The starting design is a nanobody (VHH) with no reliably predicted placement on its target, the ribonuclease P protein component from Lentisphaerota. The structures and binding outcomes here are all computed, with no measurements behind them.

Target: MVLHCRMSETRTRYRRGRNPAFGKSARLTCQKNLQLVKSQGQKRSGRLCLVLVLKTPPDQQRRVAFLISRRYALSAVLRNRARRLFREAFRQLYAQLPPLWLLMIPRQRMKHCKLPELLEELRGLLADELSRHSS

Starting nanobody: QVQLQESGGGLVQAGGSLRLSCAASGRTDGIIWMGWFRQAPGTEREFVAAILLKYGIPYYADSVKGRFTISIDKAKNTVYLQMNSLKPEDTAVYYCAADRPISKSTTKRYWGQGTQVTVSS

Predicted complex (target, then binder):
């Protein structure tokens, strides 16, 4: 029997029966897990986004969450675009990352960026993790 | 400055059970999680289970879910791993681990010396 925090025990576990290649198995859910990243994660700021990196994840998995609020954009179209950019960027970096939990938060400039720019910034913000795992 | 002491390893037949213990001492305030890894000869050390000390939330590797249970006695700073339905594949040295922040940006992982678990068929 696997115990998860309250958020992951409710909707995500029951509703996410889709292909887990990137989605379900790489998602960071549950408010207590998100709070752990917020309190213990290393904050790294870029021009396009902010990431919080928990380098010692308790489940030893690569997981990501996106925090995309109305403060970033009132438009759902813009929020969904940011989510798609983050998801695709994480997908491209996934095989190169060691176990870690990431929280990704867009900054206003991200409204105008395209995927290659976001990837370049994320590779810089995660350089330590990417170089260690590549060996 | 965290010391971890494992106990409870041994020899058991397939299908049997063992309970590992890991007592933490020293600078135990601020430990984020404690848990277990294992290493069989010729393999890399692999994650088994961990528990968040503050909330008691457990995490398991897929290979042990449903068979192993991790728990914490906060008063004793001791974590337990109950291993049921043991298989020969579970044979390994089991290491206790704890992650503790040592600065704002740095977390250190502390390791015990390991305890041998051997599951015979």
């Amino acid at each position: 029997m696997v115990l998860h925090c309250r958020m992951s025990e409710t909707r995500t576990r029951y509703r996410r029966g889709r292909n887990p290649a990137f989605g379900k198995s790489a998602r960071l859910t549950c408010q207590k897990n998100l709070q752990l990243v917020k309190s213990q994660g290393q904050k790294r700021s870029g021009r396009l986004c902010l990431v919080l990196v928990l380098k010692t994840p308790p489940d030893q998995q690569r997981r990501v969450a996106f925090l995309i609020s109305r403060r970033y954009a009132l438009s759902a179209v813009l929020r969904n675009r940011a989510r798609r950019l983050f998801r695709e960027a994480f997908r491209q970096l996934y095989a190169q990352l060691p176990p870690l939990w990431l929280l990704m938060i867009p900054r206003q400039r991200m409204k105008h960026c395209k995927l290659p720019e976001l990837l370049e910034e994320l590779r810089g913000l995660l350089a330590d993790e990417l170089s260690r795992h590549s060996s | 400055q965290v010391q971890l002491q494992e106990s409870g390893g041994g020899l058991v037949q397939a299908g049997g059970s063992l309970r590992l213990s890991c007592a933490a001492s020293g600078r135990t305030d601020g430990i984020i999680w404690m848990g277990w890894f294992r290493q069989a000869p010729g393999t890399e050390r692999e994650f088994v289970a961990a528990i968040l000390l503050k909330y008691g939330i457990p995490y398991y590797a897929d290979s042990v879910k449903g068979r192993f249970t991790i728990s914490i006695d906060k008063a004793k700073n001791t974590v337990y791993l109950q291993m049921n339905s043991l298989k020969p594949e579970d044979t390994a040295v089991y290491y206790c681990a704890a992650d503790r922040p040592i600065s704002k940006s740095t977390t250190k992982r502390y390791w015990g010396q390991g305890t041998q678990v051997t599951v015979s068929s």

Residues are numbered sequentially along each chain, not by an antibody scheme. Each round makes substitutions in the incumbent, the best nanobody so far.

Round 1, I32V/L52W, is predicted to weaken binding. It trims a CDR1 side chain and enlarges one in CDR2, but neither design settles on the target, so contacts offer no explanation. The start remains the incumbent.

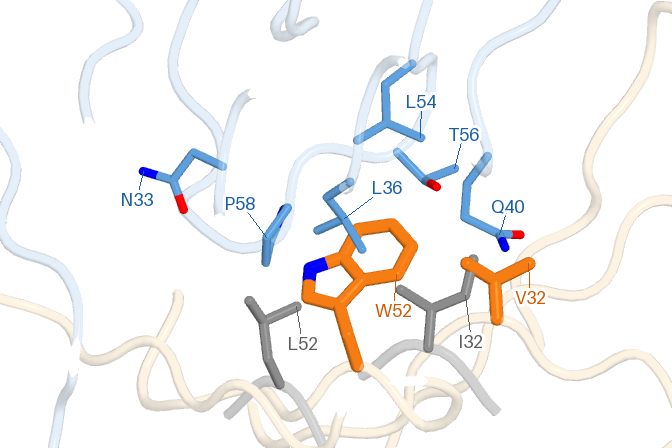
L52W and I32V near target Leu36, Gln40 and Pro58, with old side chains gray, new ones orange and target residues blue. Here and below, any dashes link polar atoms that lie close in one sampled model; some don't hold up in repeat predictions, and the text doesn't count them.

Round 2, I32V/I57L/Y59D/D99T, is expected to give a weaker binder. CDR2 trades an aromatic ring for a carboxylate while CDR3 loses a charge. Placement stays uncertain, leaving the cause open, and the set is dropped.

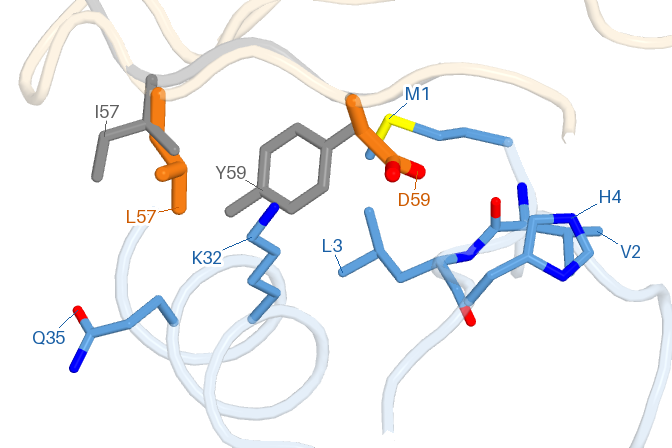
Y59D and I57L near target His4, Lys32 and Gln35, with the old binder laid onto the new pose.

In round 3, W33I/I57V/K108E leaves predicted binding about the same. Shrinking two hydrophobic side chains and reversing a CDR3 charge produces no dependable interface, and the incumbent stays.

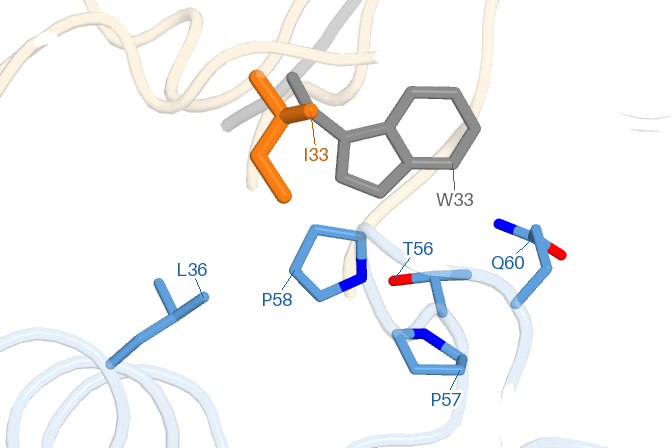
W33I near target Leu36, Thr56 and Pro58.

Round 4, W33S/P101A/K108E, is predicted to strengthen binding and becomes the incumbent. The nanobody now takes a defined position, yet its Ser33 and Glu108 make no lasting contact, and Ala101 only grazes target Gln40. Removing a bulky indole or freeing CDR3 from a proline may let other residues seat, though neither is tested alone.

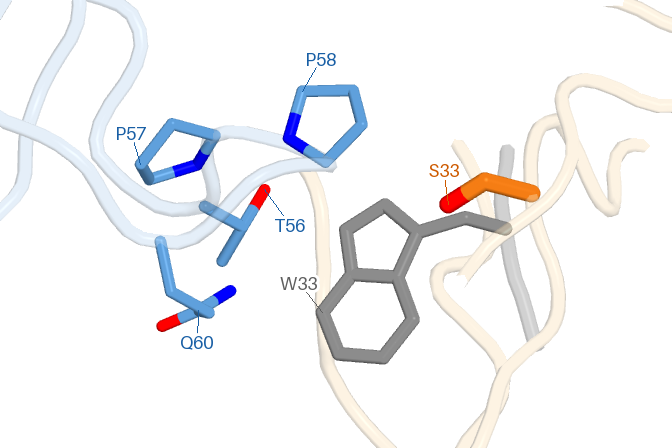
W33S near target Thr56, Pro58 and Gln60.

With L52W/L53V/D99V/S105G, round 5 yields what is expected to be a stronger binder. In CDR2, Leu52 lay against target Leu36 and Pro58; Trp52 covers target Lys32 and Leu36. In CDR3, Val99 rests on target Thr56, which aspartate only brushed. Both plausibly bury more nonpolar surface, including the lysine's carbon chain and the threonine's methyl. Binder position 53 stays out of contact, while Gly105 loosens serine's contact with target Gln42. All four substitutions carry forward.

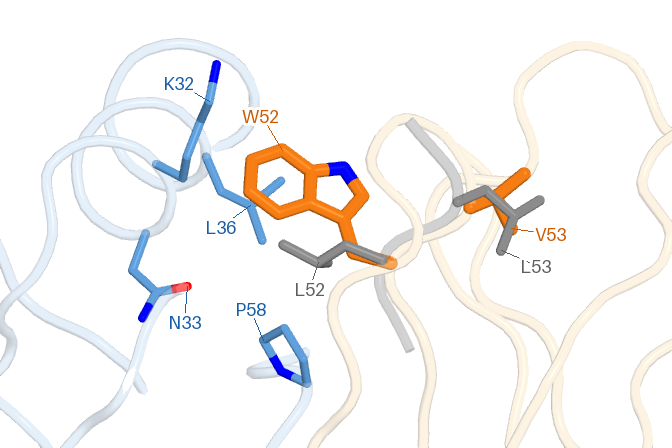
L52W and L53V near target Lys32, Leu36 and Pro58.

Round 6 tries I57V/V99N, which is predicted to weaken binding. Binder position 57 keeps target Cys5 but exchanges target Lys32 for Leu3, and Asn99 only skims target Thr56. A polar amide may suit that spot less well than valine's methyl groups. The incumbent holds.

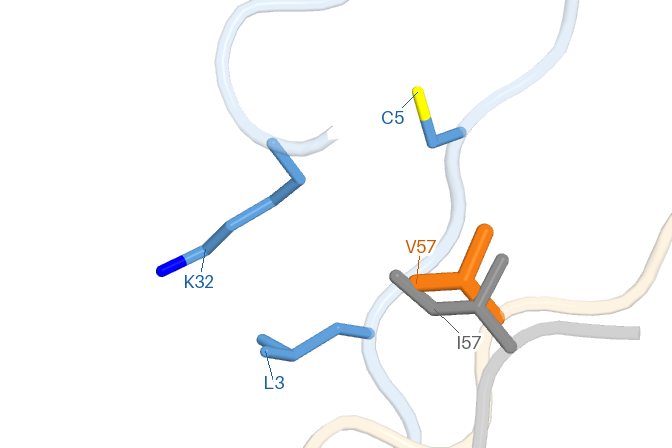
I57V near target Leu3, Cys5 and Lys32.

Round 7, W52V/Y59T/A101L, is expected to make a far weaker binder and is discarded. The nanobody can no longer be placed reliably. Besides enlarging a peripheral CDR3 residue, the set removes two CDR2 rings: Trp52, and Tyr59, which hydrogen-bonds to target Asn33 and nestles against target Asn33, Pro58, Asp59 and Trp101. Small branched side chains probably cannot fill their space.

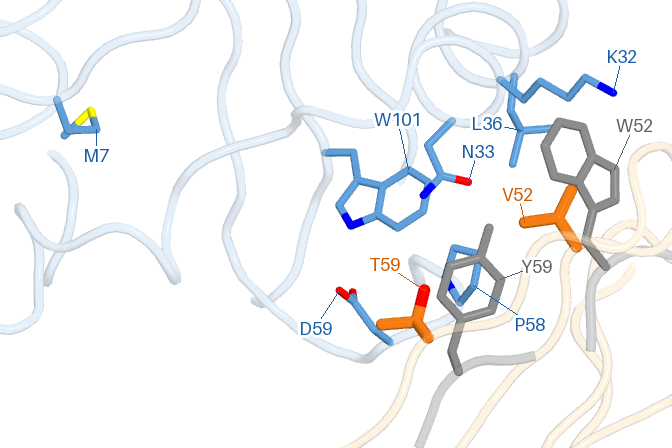
Y59T and W52V near target Lys32, Asn33, Leu36 and Trp101.

In round 8, Y55R/Y59F/R109Q is predicted to weaken binding sharply, and the placement again becomes uncertain. Binder Tyr55 had leaned on target Lys32 and hydrogen-bonded to target Gln35; arginine would bring positive charge toward that lysine. Phe59 lacks a hydroxyl to offer target Asn33. The tyrosine losses seem likelier causes than the loss of CDR3 Arg109, whose contacts were faint. Nothing is kept.

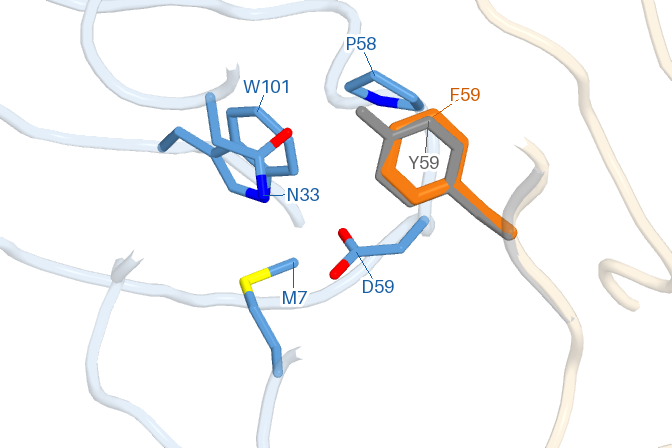
Y59F near target Asn33, Pro58 and Trp101, with the variant laid onto the earlier design's pose.

Round 9, I32V/S33I, is predicted to strengthen binding, and both CDR1 substitutions are adopted. Val32 preserves the contact with target Gln40, while Ile33 reaches target Pro58, which serine did not. An aliphatic chain against the proline ring is a plausible source of the gain. Elsewhere, binder Ala50, Trp52 and Thr107 pick up target Pro58, Gln35 and Thr56, respectively, and a like-charge approach between binder Asp62 and target Glu9 disappears.

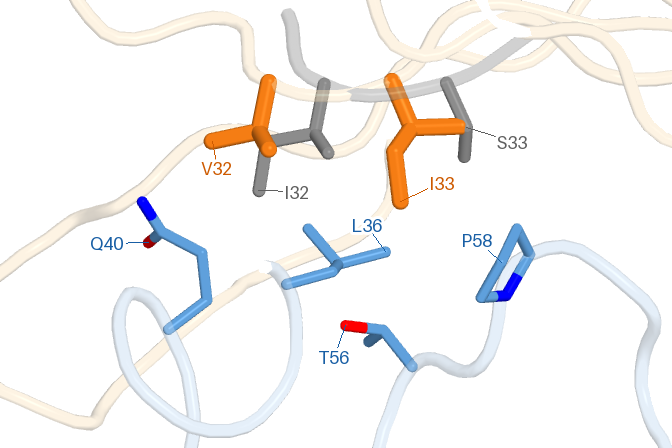
I32V and S33I near target Gln40 and Pro58.

Round 10, I57V/T107S/E108Y, gives a new incumbent, expected to be a stronger binder. The contacts explain little of this. Val57 meets target Lys32 as isoleucine did, CDR3 Ser107 gives up threonine's hydrogen bond to target Thr56, and position 108 still has no stable partner. Binder Tyr59 gains close contact with target Asn33, while Arg109 eases off target Thr56.

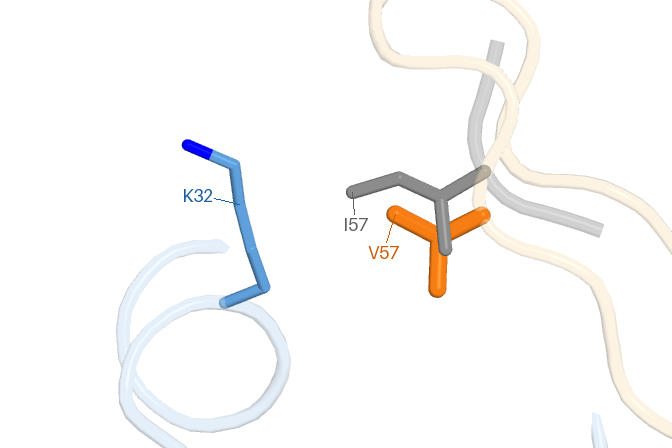
I57V beside target Lys32.

For round 11, V32P/V99T/S107F is predicted to weaken binding greatly and is dropped. The substituted positions retain their contacts with target Gln40 and Thr56, but binder Ile33 loses target Pro58 and framework Phe37 loses target Gln60. Proline may distort CDR1 and displace its neighbour, although the more polar Thr99 or bulky Phe107 could also contribute.

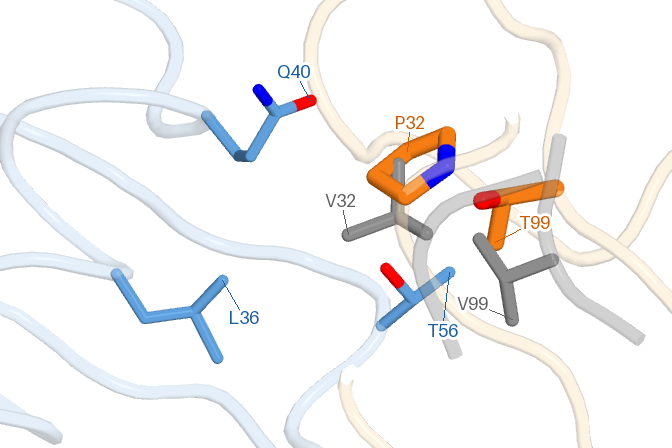
V32P and V99T near target Leu36, Gln40 and Thr56.

Round 12, I33W/Y55L/Y59F, is expected to give a much weaker binder. Trp33 adds target Leu36 to its Pro58 contact, but Leu55 loses target Lys32 and the hydrogen bond to target Gln35. Phe59 keeps most ring contacts without the bond to target Asn33. The nanobody shifts, pulling its Phe47 and Ala50 off target Gln60 and Pro58. Extra hydrophobic bulk apparently cannot replace what the tyrosines supply, and the incumbent stands.

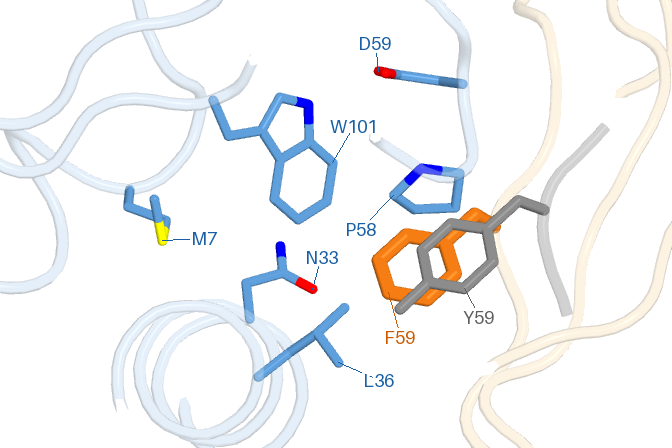
Y59F near target Asn33, Pro58, Asp59 and Trp101.

In round 13, K104R/G105L/S107R/R109N is predicted to weaken binding. Within CDR3, Arg104 loses lysine's hydrogen bond to the backbone of target Lys38, Arg107 stays marginal and Asn109 drifts free. In the shifted pose, Leu105 forms backbone hydrogen bonds with target Thr56, and binder Ile102 meets target Leu36, Gln40 and Leu54. These gains seem not to repay the lost lysine bond and the looser CDR2 fit at target Pro58 and Gln35. The set is not retained.

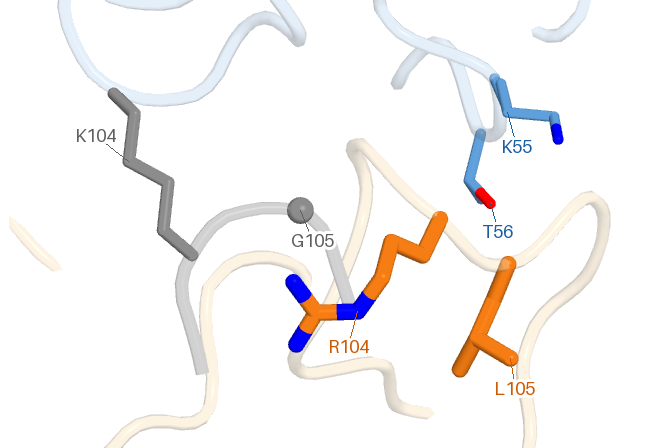
G105L and K104R near target Lys55 and Thr56, with the old binder laid onto the new pose.

Round 14 makes I33F/Y55H/G105Q, expected to be a far weaker binder. Phe33 reaches target Leu36 as well as Pro58, and CDR3 gains contacts at target Lys55 and Thr56, including a hydrogen bond from the Gln105 backbone. His55, however, only brushes target Lys32 and Gln35, perhaps being too short to reproduce tyrosine's hydrogen bond. The incumbent is unchanged.

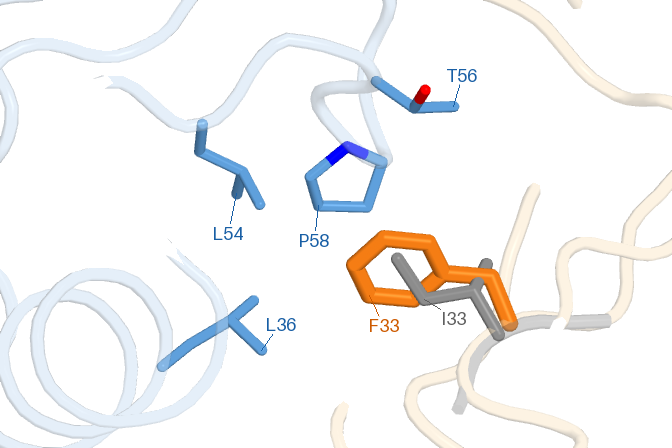
I33F near target Leu36, Leu54, Thr56 and Pro58.

Round 15, Y59I/K104I/G105S/R109V, is predicted to weaken binding severely and is rejected. No trustworthy pose remains. Isoleucine side chains cannot make the hydrogen bonds from binder Tyr59 to target Asn33 or from Lys104 to the target Lys38 backbone, which probably matters more than the light contacts at binder positions 105 and 109.

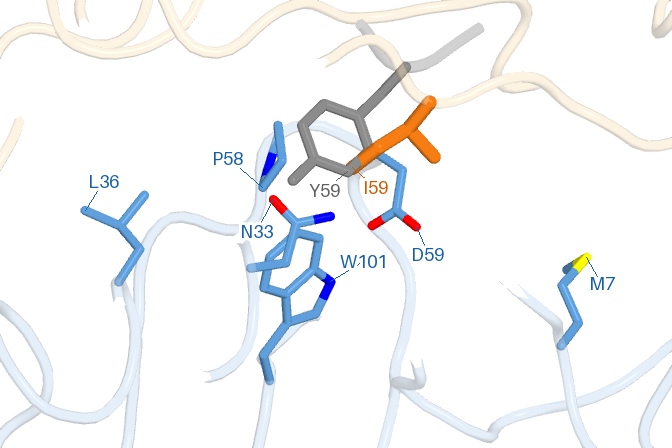
Y59I near target Asn33, Pro58 and Trp101.

The best design overall is the round 10 incumbent, expected to be a far stronger binder than the start. Its net substitutions are I32V/W33I/L52W/L53V/I57V/D99V/P101A/S105G/T107S/K108Y.

Final nanobody: QVQLQESGGGLVQAGGSLRLSCAASGRTDGIVIMGWFRQAPGTEREFVAAIWVKYGVPYYADSVKGRFTISIDKAKNTVYLQMNSLKPEDTAVYYCAAVRAISKGTSYRYWGQGTQVTVSS

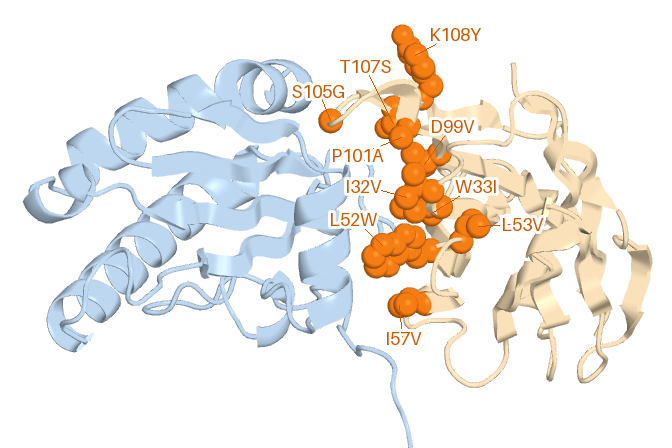
The whole final complex, with the target pale blue, the binder pale orange and side chains that differ from the start as orange spheres.

The predictions favor an aromatic CDR2 against the target helix spanning Lys32 to Gln40 and the target loop around Pro58. Binder Trp52 supplies a broad face, Tyr55 and Tyr59 combine ring contacts with hydrogen bonds to target Gln35 and Asn33, and Val57 suffices against target Lys32. Around them, compact aliphatic residues fit: Val32 on target Gln40, Ile33 and Ala50 on target Pro58, and Val99 on target Thr56. Framework Phe37 and Phe47 support the same target loop, and binder Lys104 bonds to the helix backbone. Binder Asp62 again lies near target Glu9, a possible repulsion left untested.

Because substitutions come in groups, individual preferences remain inferences. The predictions disfavor sets that replace either interface tyrosine or Lys104 of the binder, or that put proline at its position 32, an aromatic ring at 33 or a polar residue at 99. New contacts elsewhere do not make up for a disturbed CDR2 in these models.